Interviewer: What surface does this minibinder cover on its target, Immunity protein 26 from Gammaproteobacteria?

The target sequence is: MAIKHKAGSVVKIELESGEFCFAHVLKDPLIAFYDLKVKEIPPINVLINSPILFKVWVMKYAVTSGRWPIIGQSPLTEELRAPVTFFKQSPMNDNLFLYRNSEIQDGPVSAGDCEGLERAAVWDPEHIEDRLRDHFLGVPNKWVESLKIK

The starting binder is: MIEIKIEGNLIIFRKGEYEAYLDTETGYAIPKKGDKYAPILVLVADEYDEEKVKKVGEFLIEEAEEVLK

This is the structural model for those sequences.
């Protein structure tokens, strides 16, 4: 039976040493990642109270391959259904643009207008795992650094 | 010097062991070094003239060199 990529799925992400992080599948291809790392899997209704660490676009096979097993479902809140704004930066002139709902919403904008936004990029599951490991070790992640404003 | 090869919507950039692929229809851009790759950038879909192709190639190869070195 094929594993479906479905909004509302909660997935388990095993890092090294039997430690787990969790993510919530949103509107394809968006996934939200919880700021939680534990050795014992909590109930879904408990883990979803953790803060959201980041939301990014992720390759669908992160879920459909079974790499991140689905451990349950939880309906998306209004916050998790909300569109996410990303930034894009032109390689031609370094101009910055806000991108939401599959279109450019504003630009050129300032670097300040992009504060806290992710760059429009699609993440591979192993790069996400590196990002999560680095976050919980308190060190910079090279993929995040590579995606900052240039 | 960046080597540029164009195959329809696909533009391939090479400099030594570094590569980048750009799909001009979607704006997907992949910095690479051999079997290693960085997160896929989603650039604005564009019509690339010769000057734009050179500039985006420099950007993508520099990205590959920075992250995948």
């Amino acid at each position: 039976m094929a594993i479906k990529h479905k909004a509302g799925s909660v997935v388990k992400i095993e890092l090294e040493s039997g430690e787990f992080c969790f993510a919530h599948v949103l509107k394809d291809p968006l996934i939200a990642f919880y700021d939680l790392k534990v050795k014992e899997i909590p109930p879904i209704n408990v883990l979803i109270n953790s803060p959201i660490l980041f939301k990014v676009w992720v390759m669908k096979y992160a879920v459909t391959s079974g790499r991140w097993p689905i451990i349950g479902q939880s309906p998306l809140t209004e916050e998790l259904r909300a569109p996410v704004t990303f930034f894009k930066q032109s390689p031609m002139n370094d101009n910055l643009f806000l991108y939401r709902n599959s279109e450019i919403q504003d630009g050129p904008v300032s670097a300040g207008d992009c504060e806290g936004l992710e760059r429009a990029a699609v993440w591979d599951p192993e790069h996400i795992e590196d990002r999560l490991r680095d976050h919980f070790l308190g060190v910079p992640n090279k993929w995040v650094e590579s995606l900052k404003i240039k | 010097m960046i080597e540029i090869k164009i195959e329809g919507n696909l533009i391939i950039f090479r400099k030594g062991e570094y590569e980048a692929y750009l799909d001009t229809e979607t704006g997907y851009a992949i910095p690479k070094k051999g079997d290693k790759y960085a997160p896929i950038l989603v650039l604005v879909a564009d019509e690339y003239d010769e000057e734009k192709v050179k500039k985006v190639g420099e950007f993508l190869i520099e990205e590959a060199e920075e992250v995948l070195k």

Designer: It covers a strand edge, a neighboring helical patch, and a loop carrying proline and methionine. Binder I40 and V42 pair their backbones with target V122 and A120. Binder P39 nestles among target W123, H127, W143 and L147, while the binder's helix runs from target P91 and M92 to W143, S146 and K150. All structures here are predictions, and every binding outcome is inferred from them, not measured.

Interviewer: The first round is I4->V + V42->Y + K52->M. How does it fare?

Designer: It is predicted to weaken binding, so the starting design stays. Binder V42 rests against target W57 and A120, K52 lies on target M92, and I4 has no steady target contact. The variant cannot be placed reliably. Tyrosine may crowd the paired strands, but the three edits cannot be separated.

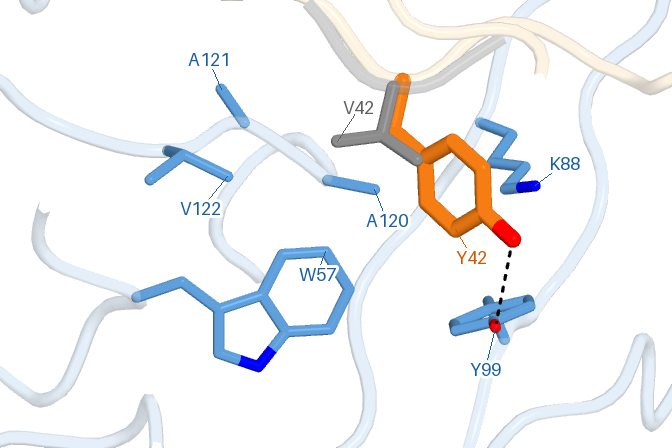
V42->Y is shown with the old side chain gray, the new one orange, and target residues including W57 and A120 blue. Dashes in these pictures mark polar contacts in a single prediction; the text follows the consensus of the predictions, so the two can differ.

Interviewer: What about A38->L + K52->R + V56->I?

Designer: Predicted affinity is essentially unchanged, and the edits are not kept. In the binder's helix, R52 still meets target M92, and I56 reaches M92 as well as P91. However, loop residue L38 only grazes target W143, where alanine sat snugly. Contacts shift elsewhere too, so gains and losses may cancel.

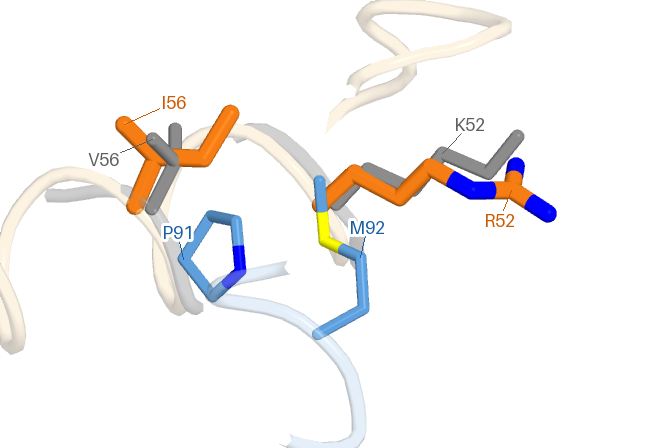
V56->I and K52->R appear beside target P91 and M92.

Interviewer: And L43->Y alone?

Designer: The calculation strongly disfavors it. The binder's loop leucine only brushes target K88, yet with tyrosine no dependable complex emerges. That light contact does not explain the loss, though the ring may need more room than is available.

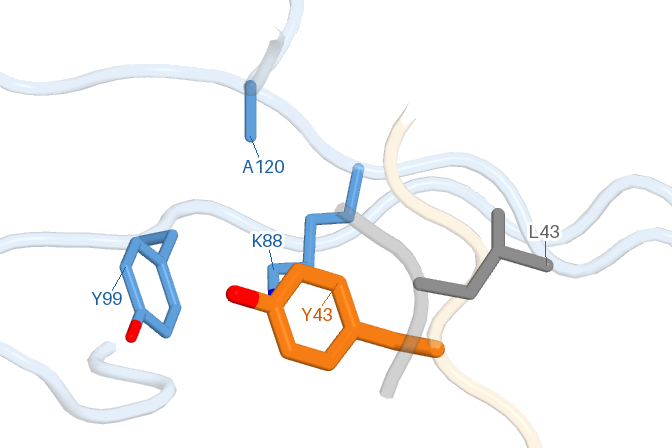
L43->Y is laid onto the earlier design's pose near target K88, Y99 and A120.

Interviewer: What does I40->Y do?

Designer: Predicted affinity decreases sharply. Binder I40 hydrogen-bonds to target V122 through its backbone, and the variant's placement is uncertain. Tyrosine has the same backbone groups, so the likelier problem is a large ring that interferes with the strands coming together.

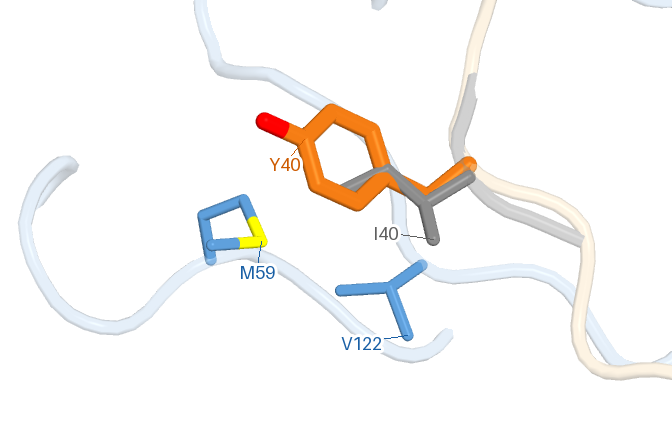
I40->Y is shown with target M59 and V122.

Interviewer: Next door, how does L41->D turn out?

Designer: This is expected to be a much weaker binder. The strand leucine lightly touches target R119, A120, A121 and L147, and the aspartate version has no convincing binding mode. Despite the nearby arginine, a charge may be costly here, since it would shed water in largely nonpolar surroundings.

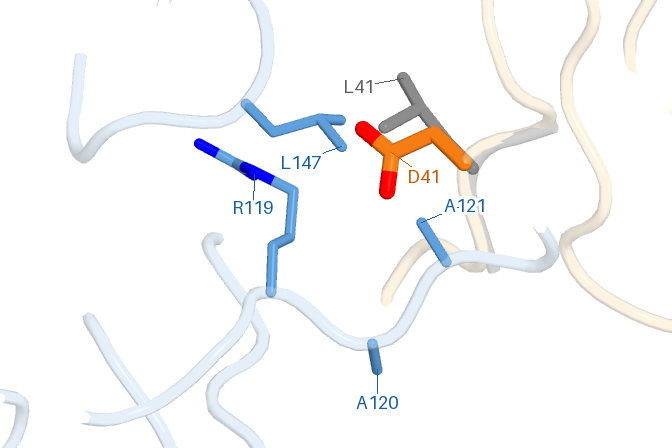
L41->D appears among target R119, A120, A121 and L147.

Interviewer: What happens with A38->V?

Designer: It is disfavored by the calculation. The binder's loop alanine sits against target W143, while the valine variant finds no trustworthy position. Size alone is a doubtful explanation, since leucine is tolerated alongside other edits. Valine's branching next to the backbone may suit this loop poorly.

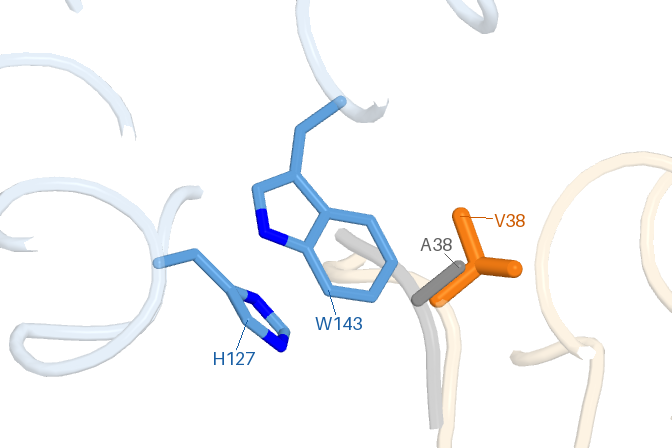
A38->V is overlaid on the earlier design's pose beside target H127 and W143.

Interviewer: And A38->M + P39->A + L41->Y?

Designer: Predicted affinity decreases, leaving the starting sequence as the best design so far. The new complex is too uncertain to read. Losing proline plausibly loosens the binder's loop and its fit against target W123, H127, W143 and L147, but either enlarged neighbor could also contribute.

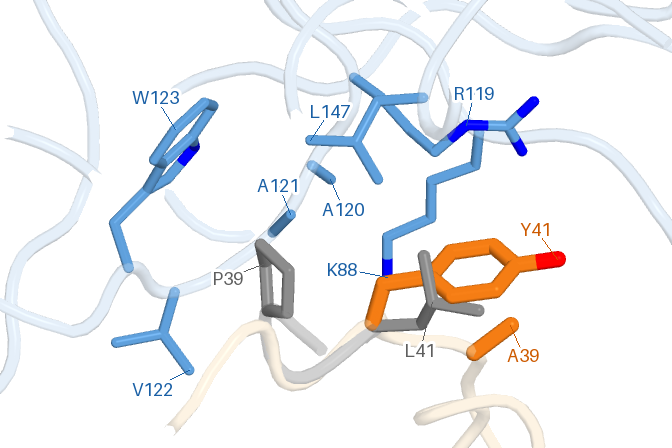
L41->Y and P39->A are shown with target residues including A120, W123 and L147.

Interviewer: How does E63->L compare?

Designer: It is predicted to strengthen binding and is carried forward. Glutamate on the binder's helix makes a hydrogen bond to target S146 and a salt bridge to K150. Leucine gives up both and simply rests against S146. Exposed polar pairs often barely repay the cost of displacing water, so nonpolar contact, together with leucine's liking for helices, may be worth more.

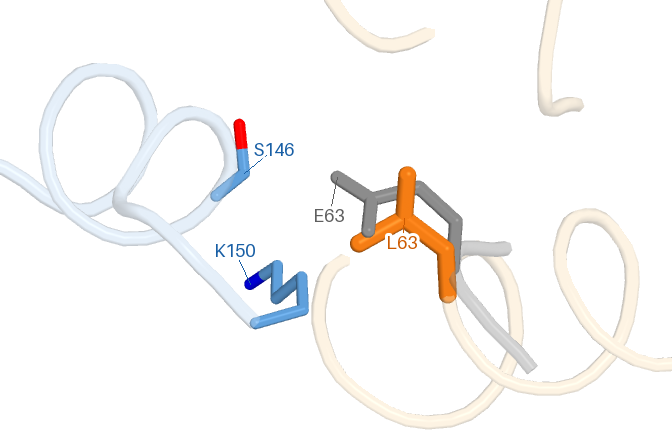
E63->L appears next to target S146 and K150.

Interviewer: On that design, what comes of Y37->E + P39->F + V42->Y?

Designer: The combination is predicted to weaken binding greatly. Binder Y37 hydrogen-bonds to target Y61 and D124, and glutamate would put a negative charge near that aspartate. The two new rings might also overfill the places occupied by binder P39 and V42. Without a reliable model of the variant, these remain inferences.

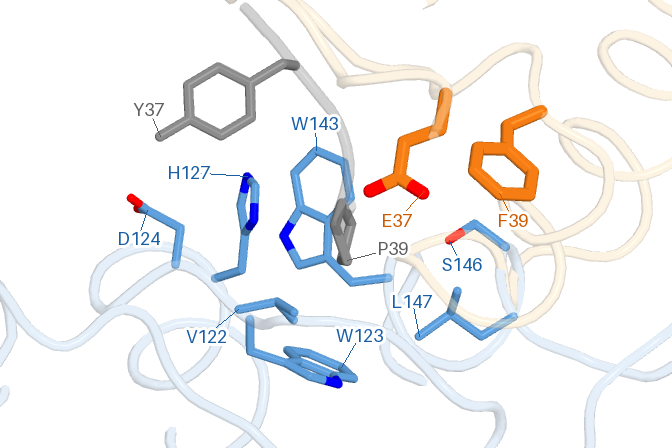
P39->F and Y37->E are laid onto the earlier design's pose near target W123, D124, H127 and W143.

Interviewer: What about Y37->R + V53->I + F59->Y?

Designer: Predicted affinity increases greatly, making this the best design so far. Binder R37 trades tyrosine's packing and side-chain hydrogen bonds for a salt bridge with target D124, keeping the backbone hydrogen bond to target H127. In the binder's helix, position 53 still has no steady target contact, and Y59 lies on target P91 as phenylalanine did. The charge pair is a plausible contributor, but the gain belongs to the three edits together.

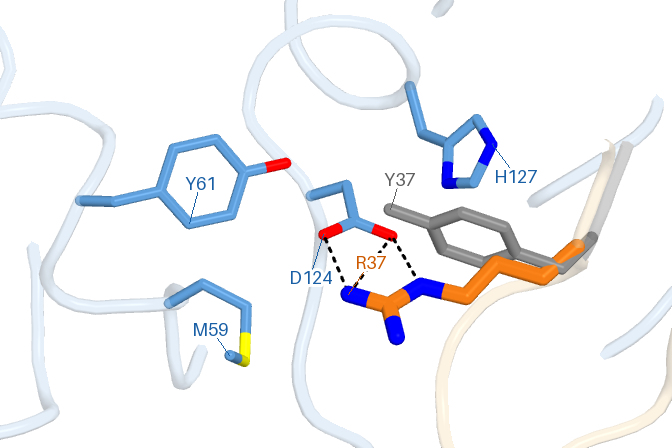
Y37->R is shown with target M59, Y61, D124 and H127.

Interviewer: With those retained, how does I40->V + V44->I + L68->Y fare?

Designer: It is heavily disfavored by the calculation. Binder V40 keeps its strand pairing and adds contact with target M59. In the binder's loops, I44 keeps target F97 but loses K88, and Y68 meets target W143 as leucine did. These modest changes do not readily explain so large a drop.

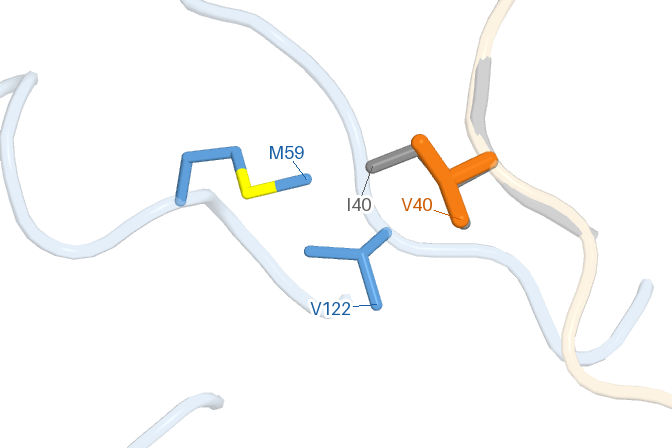
I40->V appears beside target M59 and V122.

Interviewer: What is the result of L43->E?

Designer: A much weaker binder is expected. In the best design so far, the backbone of L43 hydrogen-bonds to target K88. Glutamate merely leans on that lysine without forming a salt bridge, and binder V44 loses target F97. The edit may shift the loop, and a nearby opposite charge does not guarantee compensation.

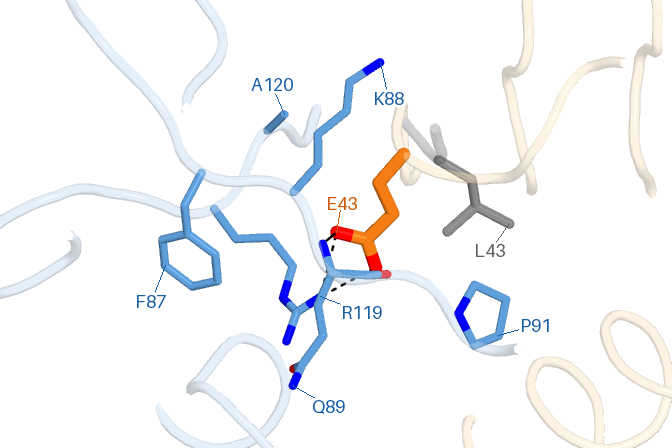
L43->E is shown with target residues including K88, P91 and R119.

Interviewer: And R37->T by itself?

Designer: Predicted affinity decreases, so arginine stays. Threonine preserves the backbone hydrogen bond to target H127 but loses the salt bridge to D124. A new contact between binder L43 and target P91 does not make up the difference. This supports a role for the charge pair, though it does not isolate arginine against the original tyrosine.

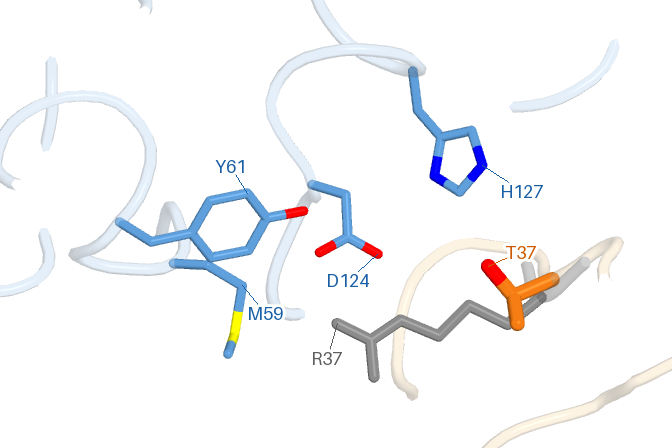
R37->T appears with target M59, Y61, D124 and H127.

Interviewer: How about V44->D + V56->F + V67->Q?

Designer: The calculation disfavors this round. Binder D44 forms a salt bridge with target K88, Q67 adds hydrogen bonds to target K142 and S146, and binder Y59 gains one to target R119. Binder F56 stays on target P91 and M92. However, position 44 loses target F97, and binder K55 loses its hydrogen bond to the backbone of target M92. The new polar contacts may not repay those losses and the water they displace.

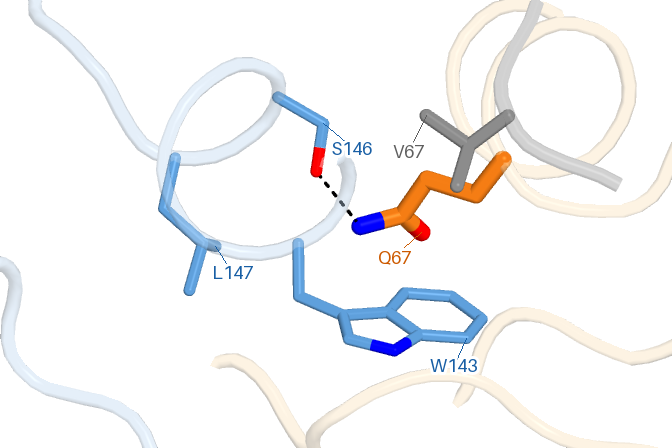
V67->Q is shown beside target W143, S146 and L147.

Interviewer: What follows from R37->E + I40->S + K55->D?

Designer: Binding is predicted to weaken substantially, and the variant has no credible placement. Glutamate could repel target D124, serine may support the binder's strand less well, and aspartate cannot donate lysine's hydrogen bond to the backbone of target M92. Any of these could matter.

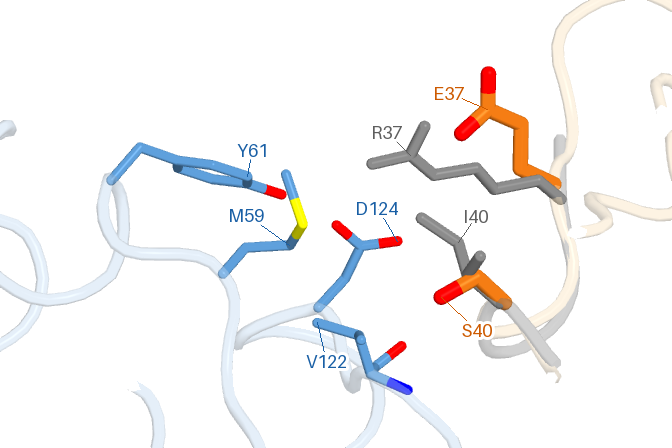
I40->S and R37->E are overlaid on the earlier design's pose near target M59, Y61, V122 and D124.

Interviewer: And R37->T + L41->V + V42->Y?

Designer: Predicted affinity falls steeply, and the edits are dropped. The variant's contacts are uncertain. Threonine alone removes the salt bridge to target D124 but costs less, suggesting that the strand edits add harm. Every round containing V42->Y is disfavored, perhaps through crowding near target W57 and A120, although that edit never appears alone.

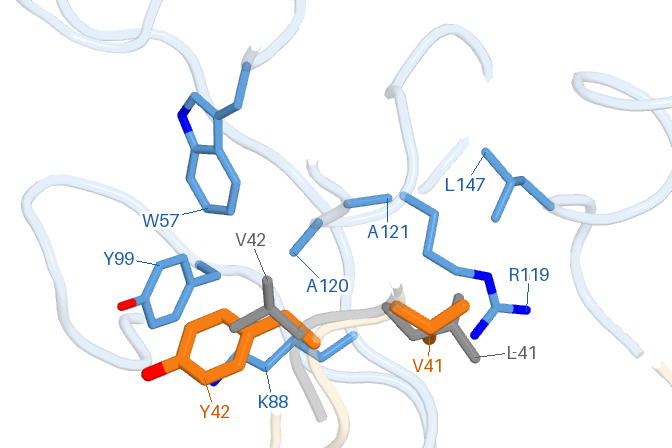
V42->Y and L41->V appear with target residues including W57, A120 and L147.

Interviewer: Which design comes out best overall?

Designer: The one carrying E63->L and Y37->R + V53->I + F59->Y. It is expected to be a much stronger binder than the start, and its interface is modelled with confidence.

Its sequence is: MIEIKIEGNLIIFRKGEYEAYLDTETGYAIPKKGDKRAPILVLVADEYDEEKIKKVGEYLIELAEEVLK

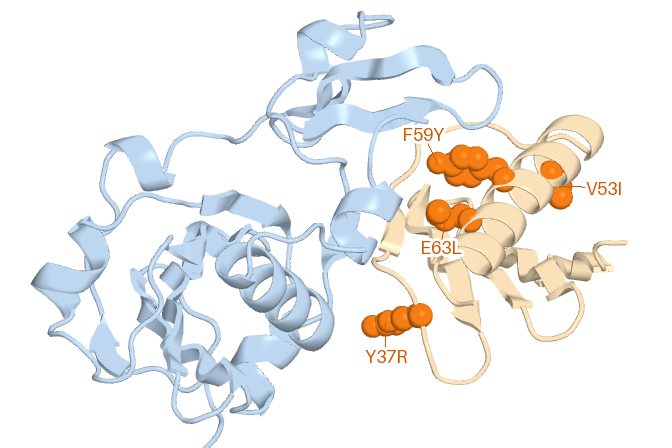
The whole final complex shows the target in pale blue and the binder in pale orange, with side chains that differ from the start as orange spheres.

Interviewer: So what does this target want from a binder?

Designer: The predictions favor a strand paired with target A120 and V122, with aliphatic side chains along binder positions 40 to 44: isoleucine, leucine, valine, leucine and valine. Just before that stretch, they favor arginine at 37 facing target D124, alanine at 38 against target W143, and proline at 39 among the target's aromatic rings.

Along the binder's helix, the favored design covers target P91 and M92 with K52, K55, V56 and Y59, with some apparent latitude at 52 and 56. Nonpolar binder residues L63, V67 and L68 cover target S146 and W143.

The predictions argue against tyrosine at binder 40 or 43, acidic residues at 41 or 43, valine at 38 and threonine at 37. Tyrosine at 42, glutamate at 37 and replacements for P39 are also suspect, though only from combined edits. Overall, they favor preserving the strand's close nonpolar fit and pairing a positive charge with target D124, over adding bulk or polar contacts wherever they can reach.